# Shaping an antibody interface against a BrnT family toxin

A protein surface that mixes hydrophobic side chains with carboxylates poses a chemical problem: a binder must exclude water from the former without leaving the latter short of polar partners. The site considered here, on a BrnT family toxin from Pseudomonadota, was of this kind, and the binder was an antibody Fv. All structures and binding outcomes were computed, and none was tested by experiment.

Target sequence: MEITFDPAKDATNKRKHGCSLADAARFDWDTLIYEVDSRFDYGETRYRGLGYIGDRLHQVGFTFEGEAFRAISLRKANRREVRAYEQGNAST

Starting Fv: VH: EVQLVESGGGLVQPGRSLRLSCAASGFTISSYSMNWVRQAPGKGLEWVSGINKMSGTTSYADSVQGRFTISRDNGKNSLYLQMNSLRAEDTALYFCAKRGEHFVGGKAFDVWGQGTMVTVSS VL: QSELTQPRSVSGSPGQSVTISCTGSSSMNIASNPVHWYQQHPGKAPKLLISGVKHRASGVPDRFSGSKSGNTASLTISGLQAEDEADYYCQSHNKSKKTWVFGTGTDVTVL

In silico complex, binder last:
């Protein structure tokens, strides 16, 4: 799976969350669960997901760009998201 | 309608090889993680092998590691299990199963075939 | 089988409730992972009942419910009916081994 991202988004993500969008390449993909993100009209189909990088659950915003996984945001999951994941939910 | 149909089971002697096939219809097999699950007669379900859609990474139960190989042919929309060095304890009904990737049904095996029987006996 | 343990059998009369437990071993942490449940009638393929601890699959009656507390997941069948007589399996992912694990299975008998 090719991981891509916008360098400007990566800089913002590092500033806000302390991690690079490139870290999406480190997902344990068997643990990733995702759904269409319909909270806004983004002009493209976007997804939000929860999955493990190492022992830590992460939330990822992404889209598919051809066969590439384009990461838009990446951060450690908060307690509410951890509880949702434990119950098989992606979000609130 | 989505379907999975297994084939290629049969009676084989210990130490021999067999290849199972699983034909998918109603969905594109490359869009989902796929799995093999077996059930020995009168016994419970045992996960055997899987191939992850996102990474293409294969995984295996300890009991079959090094002997079995999962693969797929996207052109034929089919999943395969190459079973080498078969043992009596590999005797089971072998199911092909599709994993859901969406949170609704997420990571669950949501579509199953009816199975193909493999008997390993002298 | 040592990774996810279920009772061998449970039974109940029509209309009663039964609960099936699924407990992870010391090496199988299901507290942090989703748990799935499958029903299997004799001679049939397994059928997904519950995904992600509590979400019923399409067409599954609401008398089937799931929950999880700590390292134990539970499937409850309320208003037990004759067609509920079947084998039931839990399932979760072992992150360290990168394997899927089924529980030992429970035979439900309707008296």
């Amino acid at each position: 799976m090719e991981i891509t991202f916008d360098p400007a988004k990566d800089a913002t993500n590092k500033r806000k969350h302390g991690c690079s969008l490139a870290d999406a390449a480190r997902f344990d993909w068997d643990t990733l669960i995702y759904e269409v993100d319909s909270r806004f009209d983004y002009g493209e189909t976007r997804y939000r997901g929860l999955g493990y990088i190492g022992d830590r659950l992460h939330q990822v915003g992404f889209t598919f760009e051809g066969e590439a996984f384009r990461a838009i945001s990446l951060r450690k999951a908060n307690r509410r998201e951890v509880r949702a994941y434990e119950q098989g939910n992606a979000s609130t | 309608e989505v379907q999975l149909v297994e084939s290629g089971g049969g009676l084989v002697q210990p130490g021999r090889s067999l290849r199972l096939s699983c034909a998918a219809s109603g969905f594109t097999i490359s869009s989902y993680s796929m799995n093999w699950v077996r059930q020995a007669p009168g016994k419970g379900l045992e996960w055997v092998s899987g191939i992850n859609k996102m990474s293409g990474t294969t995984s295996y139960a300890d009991s079959v590691q090094g002997r079995f190989t999962i693969s797929r042919d996207n052109g034929k929309n089919s999943l395969y299990l190459q079973m080498n060095s078969l043992r009596a304890e590999d005797t089971a009904l072998y199911f092909c199963a599709k994993r859901g990737e969406h949170f609704v049904g997420g990571k669950a095996f949501d579509v199953w075939g009816q199975g193909t029987m493999v008997t390993v006996s002298s | 089988q040592s990774e996810l343990t279920q009772p061998r059998s449970v039974s109940g009369s029509p209309g009663q409730s039964v609960t099936i437990s699924c407990t992870g071993s010391s090496s199988m942490n299901i507290a942090s992972n989703p748990v799935h449940w499958y029903q299997q009638h004799p001679g049939k393929a397994p059928k997904l009942l519950i995904s992600g601890v509590k979400h019923r699959a399409s067409g599954v009656p609401d008398r089937f419910s799931g929950s999880k507390s700590g390292n134990t997941a539970s499937l409850t069948i309320s208003g037990l009916q004759a067609e509920d007589e079947a084998d039931y399996y839990c399932q979760s992912h072992n992150k360290s081994k990168k394997t899927w694990v089924f529980g030992t299975g429970t035979d439900v008998t309707v008296l």

Residues are numbered sequentially along each chain, without an antibody numbering scheme. Each candidate was compared with the baseline, the best design up to that point.

## Heavy-chain Asn52 to Met

Mutating heavy-chain Asn52 to Met was predicted to weaken binding, so the starting design remained the baseline. In CDR-H2, Asn52 lay against target Trp29 and hydrogen-bonded to target Asp30. The candidate could not be placed reliably on the toxin, but methionine lacks the amide needed for that bond, a plausible cause of the loss.

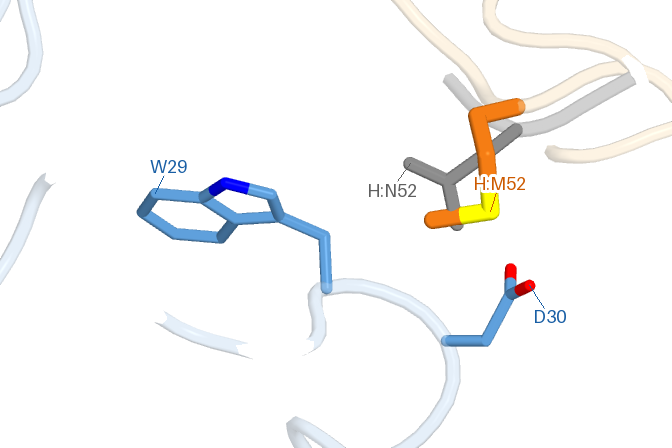
Heavy-chain Asn52 to Met, with the old side chain gray, the new one orange, and target Trp29 and Asp30 blue. Dashes in these pictures mark polar contacts in a single prediction; a bond that most other predictions lack is treated as absent in the text.

## Heavy-chain Met54 to Asp

The mutation of heavy-chain Met54 to Asp was predicted to be deleterious and was discarded. This CDR-H2 methionine occupied a hydrophobic patch formed by target Met1, Trp29, Phe64 and Phe69. No dependable complex emerged with aspartate, whose carboxylate would probably have had to shed water there with little compensation.

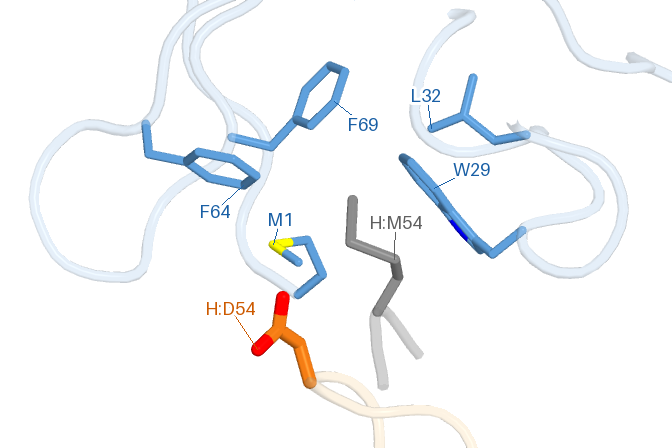
Heavy-chain Met54 to Asp, overlaid on the baseline complex near target Met1, Trp29, Phe64 and Phe69.

## Heavy-chain Asn52 to Asp and light-chain Val53 to Leu

A candidate combining heavy-chain Asn52 to Asp with light-chain Val53 to Leu was predicted to bind worse, and neither mutation was kept. Aspartate would have brought a like charge toward target Asp30, while leucine added bulk where CDR-L2 met target Gln87. The binding geometry was uncertain, and either mutation could have been responsible.

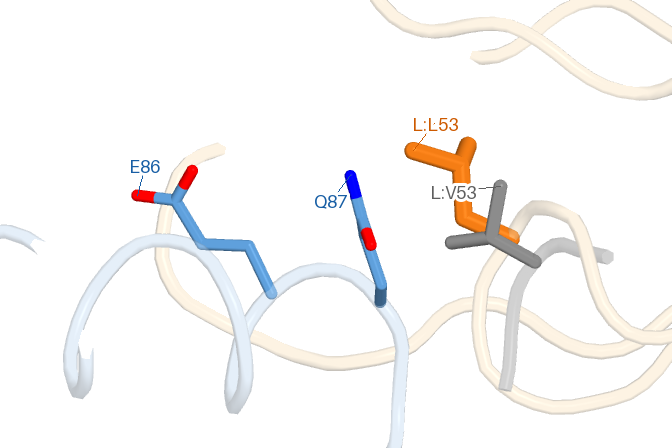
Light-chain Val53 to Leu beside target Glu86 and Gln87.

## Light-chain Lys95 to Arg

Changing light-chain Lys95 to Arg was predicted to be beneficial, and this candidate became the baseline. Both side chains reached from CDR-L3 to target Thr31 and Tyr52, so the contacts alone did not explain the gain. Arginine kept the positive charge, and its flat guanidinium group may have suited the tyrosine ring better.

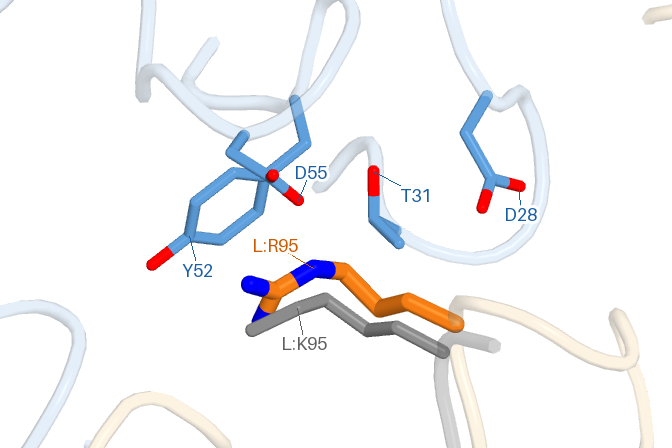
Light-chain Lys95 to Arg among target Asp28, Thr31, Tyr52 and Asp55.

## Heavy-chain Met54 to Thr and Ser59 to Gly

Together, heavy-chain Met54 to Thr and Ser59 to Gly were predicted to weaken binding greatly, and both were dropped. In the baseline, Met54 touched target Trp29, Tyr34, Phe64 and Phe69, whereas Ser59 had no consistent partner. The candidate's placement was unresolved. Threonine may have covered the aromatic patch poorly, or glycine may have loosened CDR-H2.

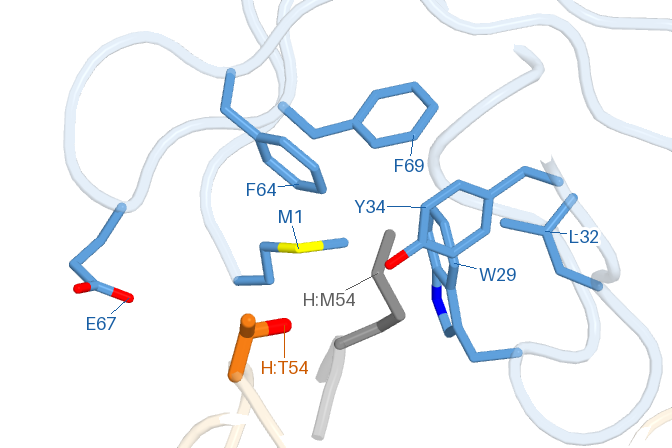
Heavy-chain Met54 to Thr, overlaid on the baseline complex near target Trp29, Tyr34, Phe64 and Phe69.

## Heavy-chain Ser55 to Lys

Mutating heavy-chain Ser55 to Lys was predicted to be harmful, so serine stayed. Either residue at this CDR-H2 position rested against target Trp29, leaving no lost contact to explain the result. A charge at the rim of the hydrophobic patch may have been unfavorable.

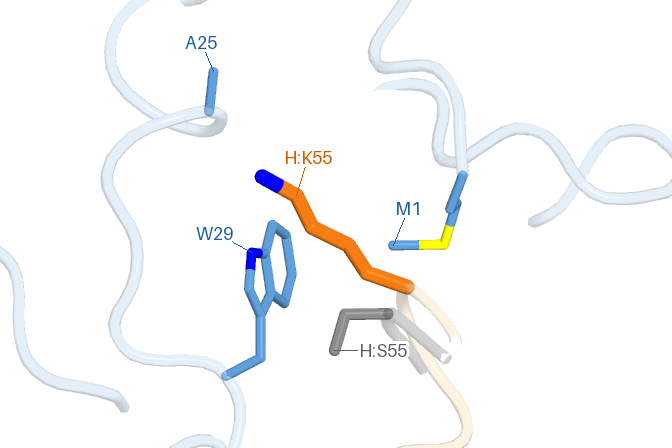
Heavy-chain Ser55 to Lys beside target Met1, Ala25 and Trp29.

## Light-chain Ala31 to Arg and Gly52 to Glu

With light-chain Ala31 to Arg and Gly52 to Glu, the Fv was predicted to bind far worse, and the baseline stood. Ala31 in CDR-L1 had grazed target Glu86, and Gly52 in CDR-L2 had skimmed target Gln87 and Gly88. Long, charged replacements may not have fitted, although without a trustworthy complex or separate mutations the cause remained open.

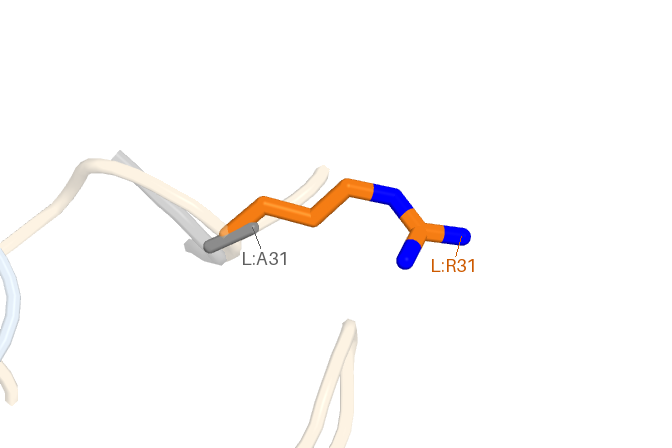
Light-chain Ala31 to Arg, overlaid on the baseline complex, with no target residue near enough to be drawn.

## Heavy-chain Ser55 to Met

The mutation of heavy-chain Ser55 to Met was predicted to be neutral and was not carried forward. Methionine kept the contact with target Trp29 and also reached target Met1. Elsewhere, light-chain Ser32 met target Glu86, and light-chain His93 hydrogen-bonded to target Asp28, yet these additions brought no net advantage. Since methionine is also long, lysine's difficulty here probably lay in its charge.

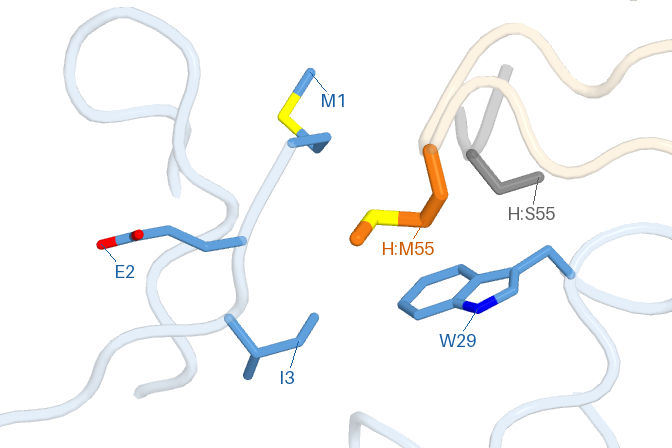
Heavy-chain Ser55 to Met near target Met1, Glu2, Ile3 and Trp29.

## Light-chain Arg95 to Tyr

Changing light-chain Arg95 to Tyr was predicted to be strongly deleterious, and arginine was retained. It had lain against target Thr31 and Tyr52, whereas the tyrosine candidate had no well-defined binding mode. The loss of charge and flexibility may have outweighed anything an aromatic ring could offer.

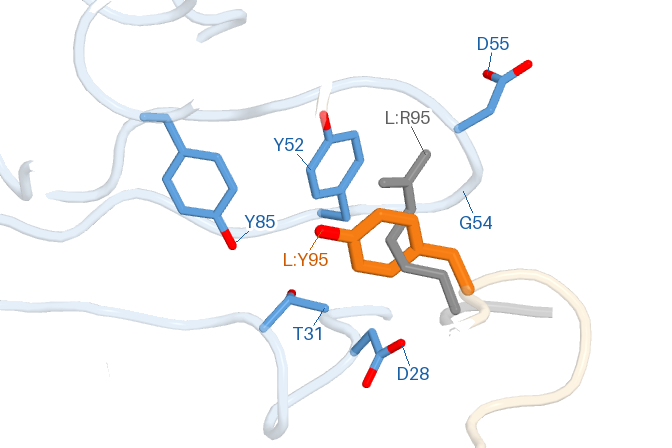
Light-chain Arg95 to Tyr near target Thr31, Tyr52, Asp55 and Tyr85.

## Heavy-chain Met54 to Ile and Lys107 to Gln

Pairing heavy-chain Met54 to Ile with Lys107 to Gln was predicted to strengthen binding, and both entered the baseline. Isoleucine stayed on the hydrophobic patch at target Trp29 and Tyr34, touching Met1 in place of Phe64 and Phe69 in this model. In CDR-H3, Lys107 had touched target Leu32 and hydrogen-bonded to the target backbone at Trp29 and Leu32; glutamine instead lay against target Ile33. Light-chain His93 also gained a hydrogen bond to target Asp28 and contact with target Thr31. Neither mutation could be credited separately.

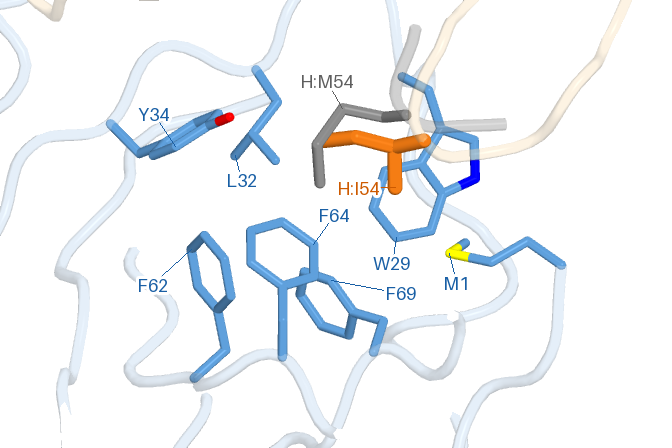
Heavy-chain Met54 to Ile among target Met1, Trp29, Tyr34, Phe64 and Phe69.

## Heavy-chain Ser59 to Arg and light-chain Ala31 to Asn

The candidate carrying heavy-chain Ser59 to Arg and light-chain Ala31 to Asn was predicted to bind much worse and was set aside. The original residues had only brushed target Asp30 and Glu86, respectively. Crowding by either larger side chain was possible, but the modelled complex was too uncertain to show it.

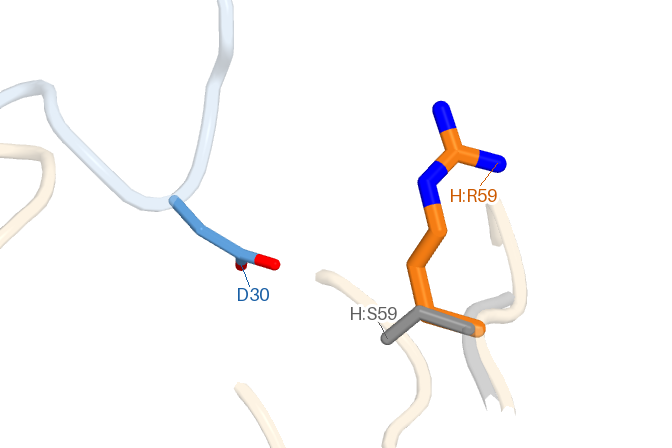
Heavy-chain Ser59 to Arg, overlaid on the baseline complex near target Asp30.

## Heavy-chain Arg99 to Met and light-chain Arg95 to Tyr

Combining heavy-chain Arg99 to Met with light-chain Arg95 to Tyr was predicted to be very harmful, so both arginines stayed. Arg99 in CDR-H3 had held target Asp30 through a salt bridge and a hydrogen bond to its backbone, neither of which a methionine side chain could supply. No reliable arrangement emerged. Because the tyrosine had already been costly alone, methionine's share was unclear.

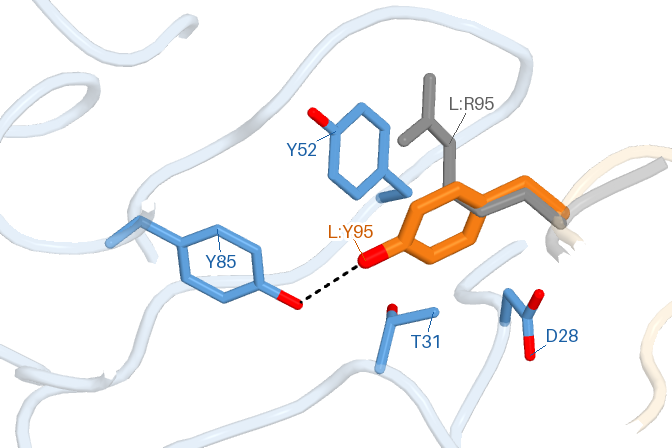
Light-chain Arg95 to Tyr near target Asp28, Thr31, Tyr52 and Tyr85.

## Light-chain Arg95 to Tyr on the updated baseline

Introduced alone into the updated baseline, light-chain Arg95 to Tyr was again predicted to weaken binding greatly and was rejected. Tyrosine touched target Tyr52 and Asp55 but gave up Thr31. Light-chain Asn33 gained a hydrogen bond to target Tyr52, and light-chain Lys98 met target Asp28, while light-chain framework residue Lys68 lost its bond to the backbone of target Glu86. The new contacts apparently could not replace a cation near the target's aspartates.

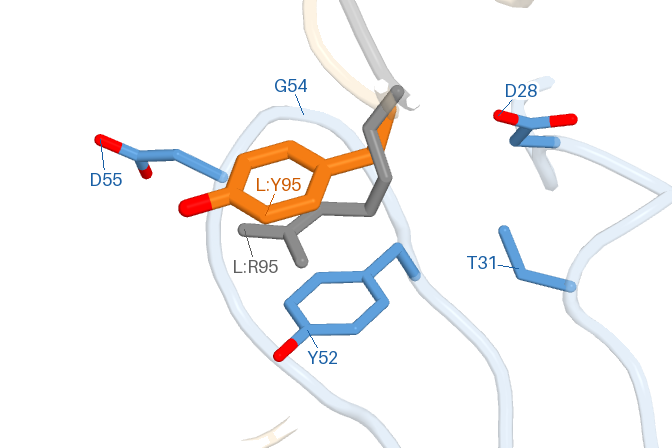
Light-chain Arg95 to Tyr among target Asp28, Thr31, Tyr52 and Asp55.

## Heavy-chain Arg99 to Glu

The charge reversal of heavy-chain Arg99 to Glu was predicted to be deleterious, leaving the baseline unchanged. The salt bridge to target Asp30 gave way to neighboring carboxylates, making repulsion a likely cause. Light-chain His93 also lost its hydrogen bond to target Asp28, and light-chain Trp100 its contact with target Asp30. A new bond from heavy-chain Gln107 to the backbone of target Leu32 did not compensate.

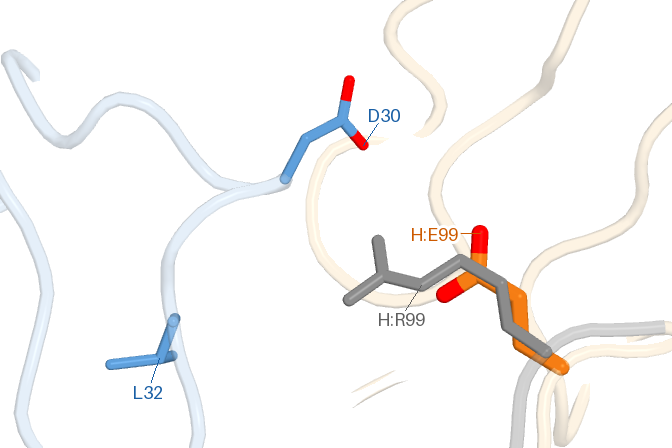
Heavy-chain Arg99 to Glu beside target Asp30 and Leu32.

## Heavy-chain His102 to Gly

Mutating heavy-chain His102 to Gly was predicted to be helpful, and the candidate became the baseline. This CDR-H3 histidine had only grazed target Tyr34, and glycine made similarly light contact with target Ile33, Tyr34 and Glu35. However, neighboring heavy-chain Phe103 gained target Arg48 and Ser91, although light-chain His93 lost contact with target Asp30. Glycine's small size or backbone freedom may have let the loop seat the phenylalanine more fully.

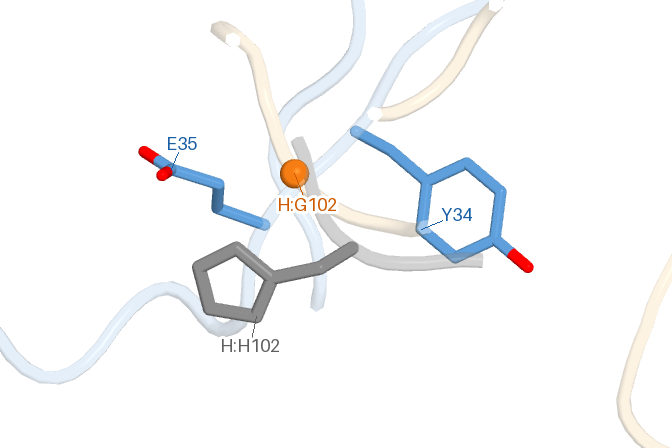
Heavy-chain His102 to Gly beside target Tyr34 and Glu35.

## Heavy-chain Ile54 to Met and light-chain Arg95 to Leu

With heavy-chain Ile54 to Met and light-chain Arg95 to Leu, the Fv was predicted to bind far worse, and neither was adopted. Methionine added target Met1 and Phe62 to isoleucine's aromatic contacts, and heavy-chain Lys53 reached target Tyr34. Leucine kept target Tyr52 but lost Thr31 and the salt bridge that arginine made to target Asp55 in this baseline. Heavy-chain Ser55 also parted from target Met1, and heavy-chain Phe103 from target Arg48 and Ser91. The tyrosine candidates suggested that losing arginine mattered most, though this pair could not establish it.

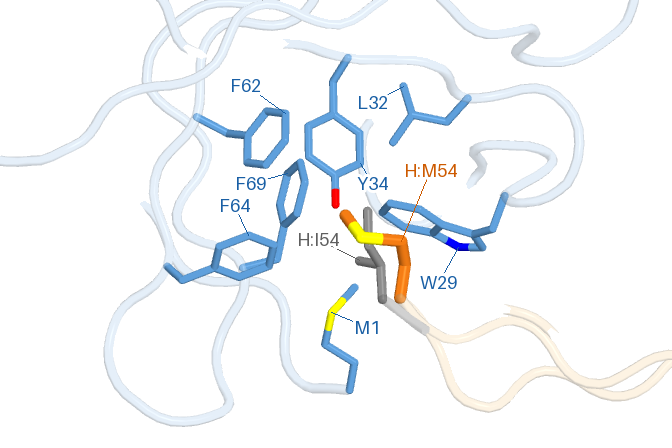
Heavy-chain Ile54 to Met among target Met1, Trp29, Tyr34, Phe62, Phe64 and Phe69.

## Heavy-chain Gly106 to Met

The mutation of heavy-chain Gly106 to Met was predicted to be highly deleterious, and glycine was kept. It had sat lightly against target Ile33, whereas methionine contacted target Met1 and Trp29 with the Fv bound in a different arrangement. The original geometry probably had no room for a large side chain at this point in CDR-H3.

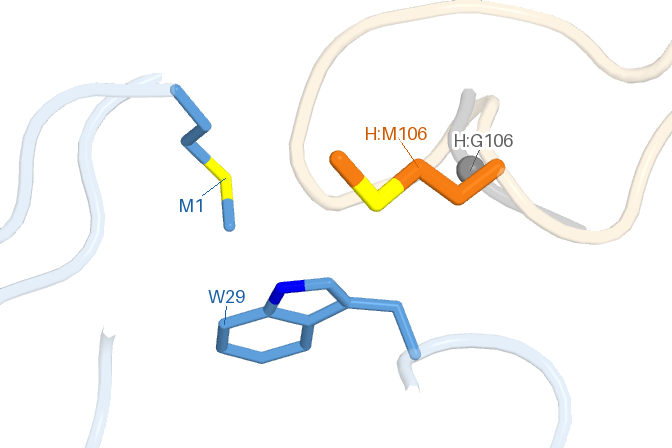
Heavy-chain Gly106 to Met near target Met1 and Trp29, with the baseline Fv overlaid on the candidate complex.

## Heavy-chain Gly102 to Asn

Changing heavy-chain Gly102 to Asn was predicted to weaken binding, so the baseline held. Asparagine made firmer contact with target Tyr34, and light-chain His93 regained target Asp30, but heavy-chain Phe103 lost target Arg48 and Ser91. This resembled the histidine pattern and supported the inference that glycine helped by positioning its neighbor.

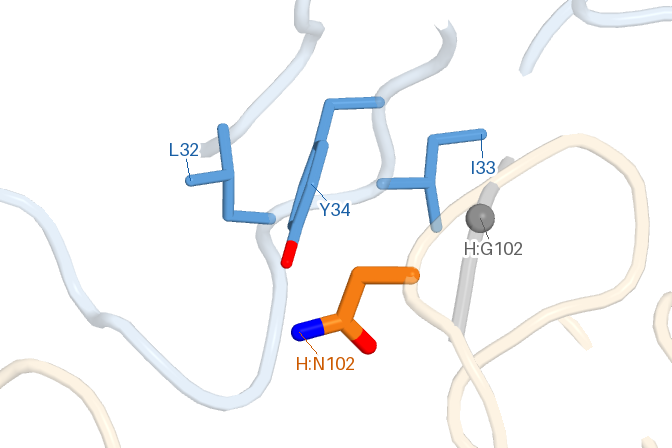
Heavy-chain Gly102 to Asn near target Leu32, Ile33 and Tyr34, with the baseline Fv overlaid on the candidate complex.

## The resulting design and the target's preferences

The best design carried heavy-chain Met54 to Ile, His102 to Gly and Lys107 to Gln, together with light-chain Lys95 to Arg. It was predicted to bind far better than the starting Fv, and its interface was modelled with confidence.

Final Fv: VH: EVQLVESGGGLVQPGRSLRLSCAASGFTISSYSMNWVRQAPGKGLEWVSGINKISGTTSYADSVQGRFTISRDNGKNSLYLQMNSLRAEDTALYFCAKRGEGFVGGQAFDVWGQGTMVTVSS VL: QSELTQPRSVSGSPGQSVTISCTGSSSMNIASNPVHWYQQHPGKAPKLLISGVKHRASGVPDRFSGSKSGNTASLTISGLQAEDEADYYCQSHNRSKKTWVFGTGTDVTVL

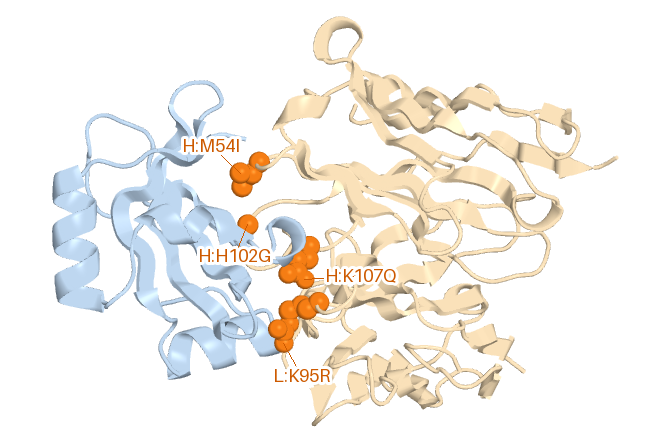
The whole final complex, with the target pale blue, the Fv pale orange and the side chains that differ from the start as orange spheres.

In the heavy chain, the predictions favored a hydrophobic residue at position 54 against target Trp29, Tyr34, Phe64 and Phe69, and polar partners for target Asp30, namely the amide of Asn52 and the cation of Arg99. They also favored glycines at heavy-chain positions 102 and 106, around an aromatic Phe103 that spanned target Ile33 to Glu35, Arg48, Leu50, Ala90 and Ser91. Heavy-chain Gln107 hydrogen-bonded to target Tyr85 and the backbone of target Thr31, although its individual value was unresolved.

In the light chain, the clearest predicted preference was arginine at position 95, lying against target Thr31 and Tyr52 and pairing with Asp55. Light-chain His93 bonded to target Asp28, while light-chain Pro34, Val53, Lys54, His55 and Lys68 lined the target from Tyr85 to Asn89.

The predictions disfavored carboxylates facing target Asp30, charges on or beside the hydrophobic patch, added bulk at those CDR-H3 glycines, and loss of the cation at light-chain position 95. Additional contacts alone were a poor guide to predicted binding, particularly when they came at the expense of these interactions.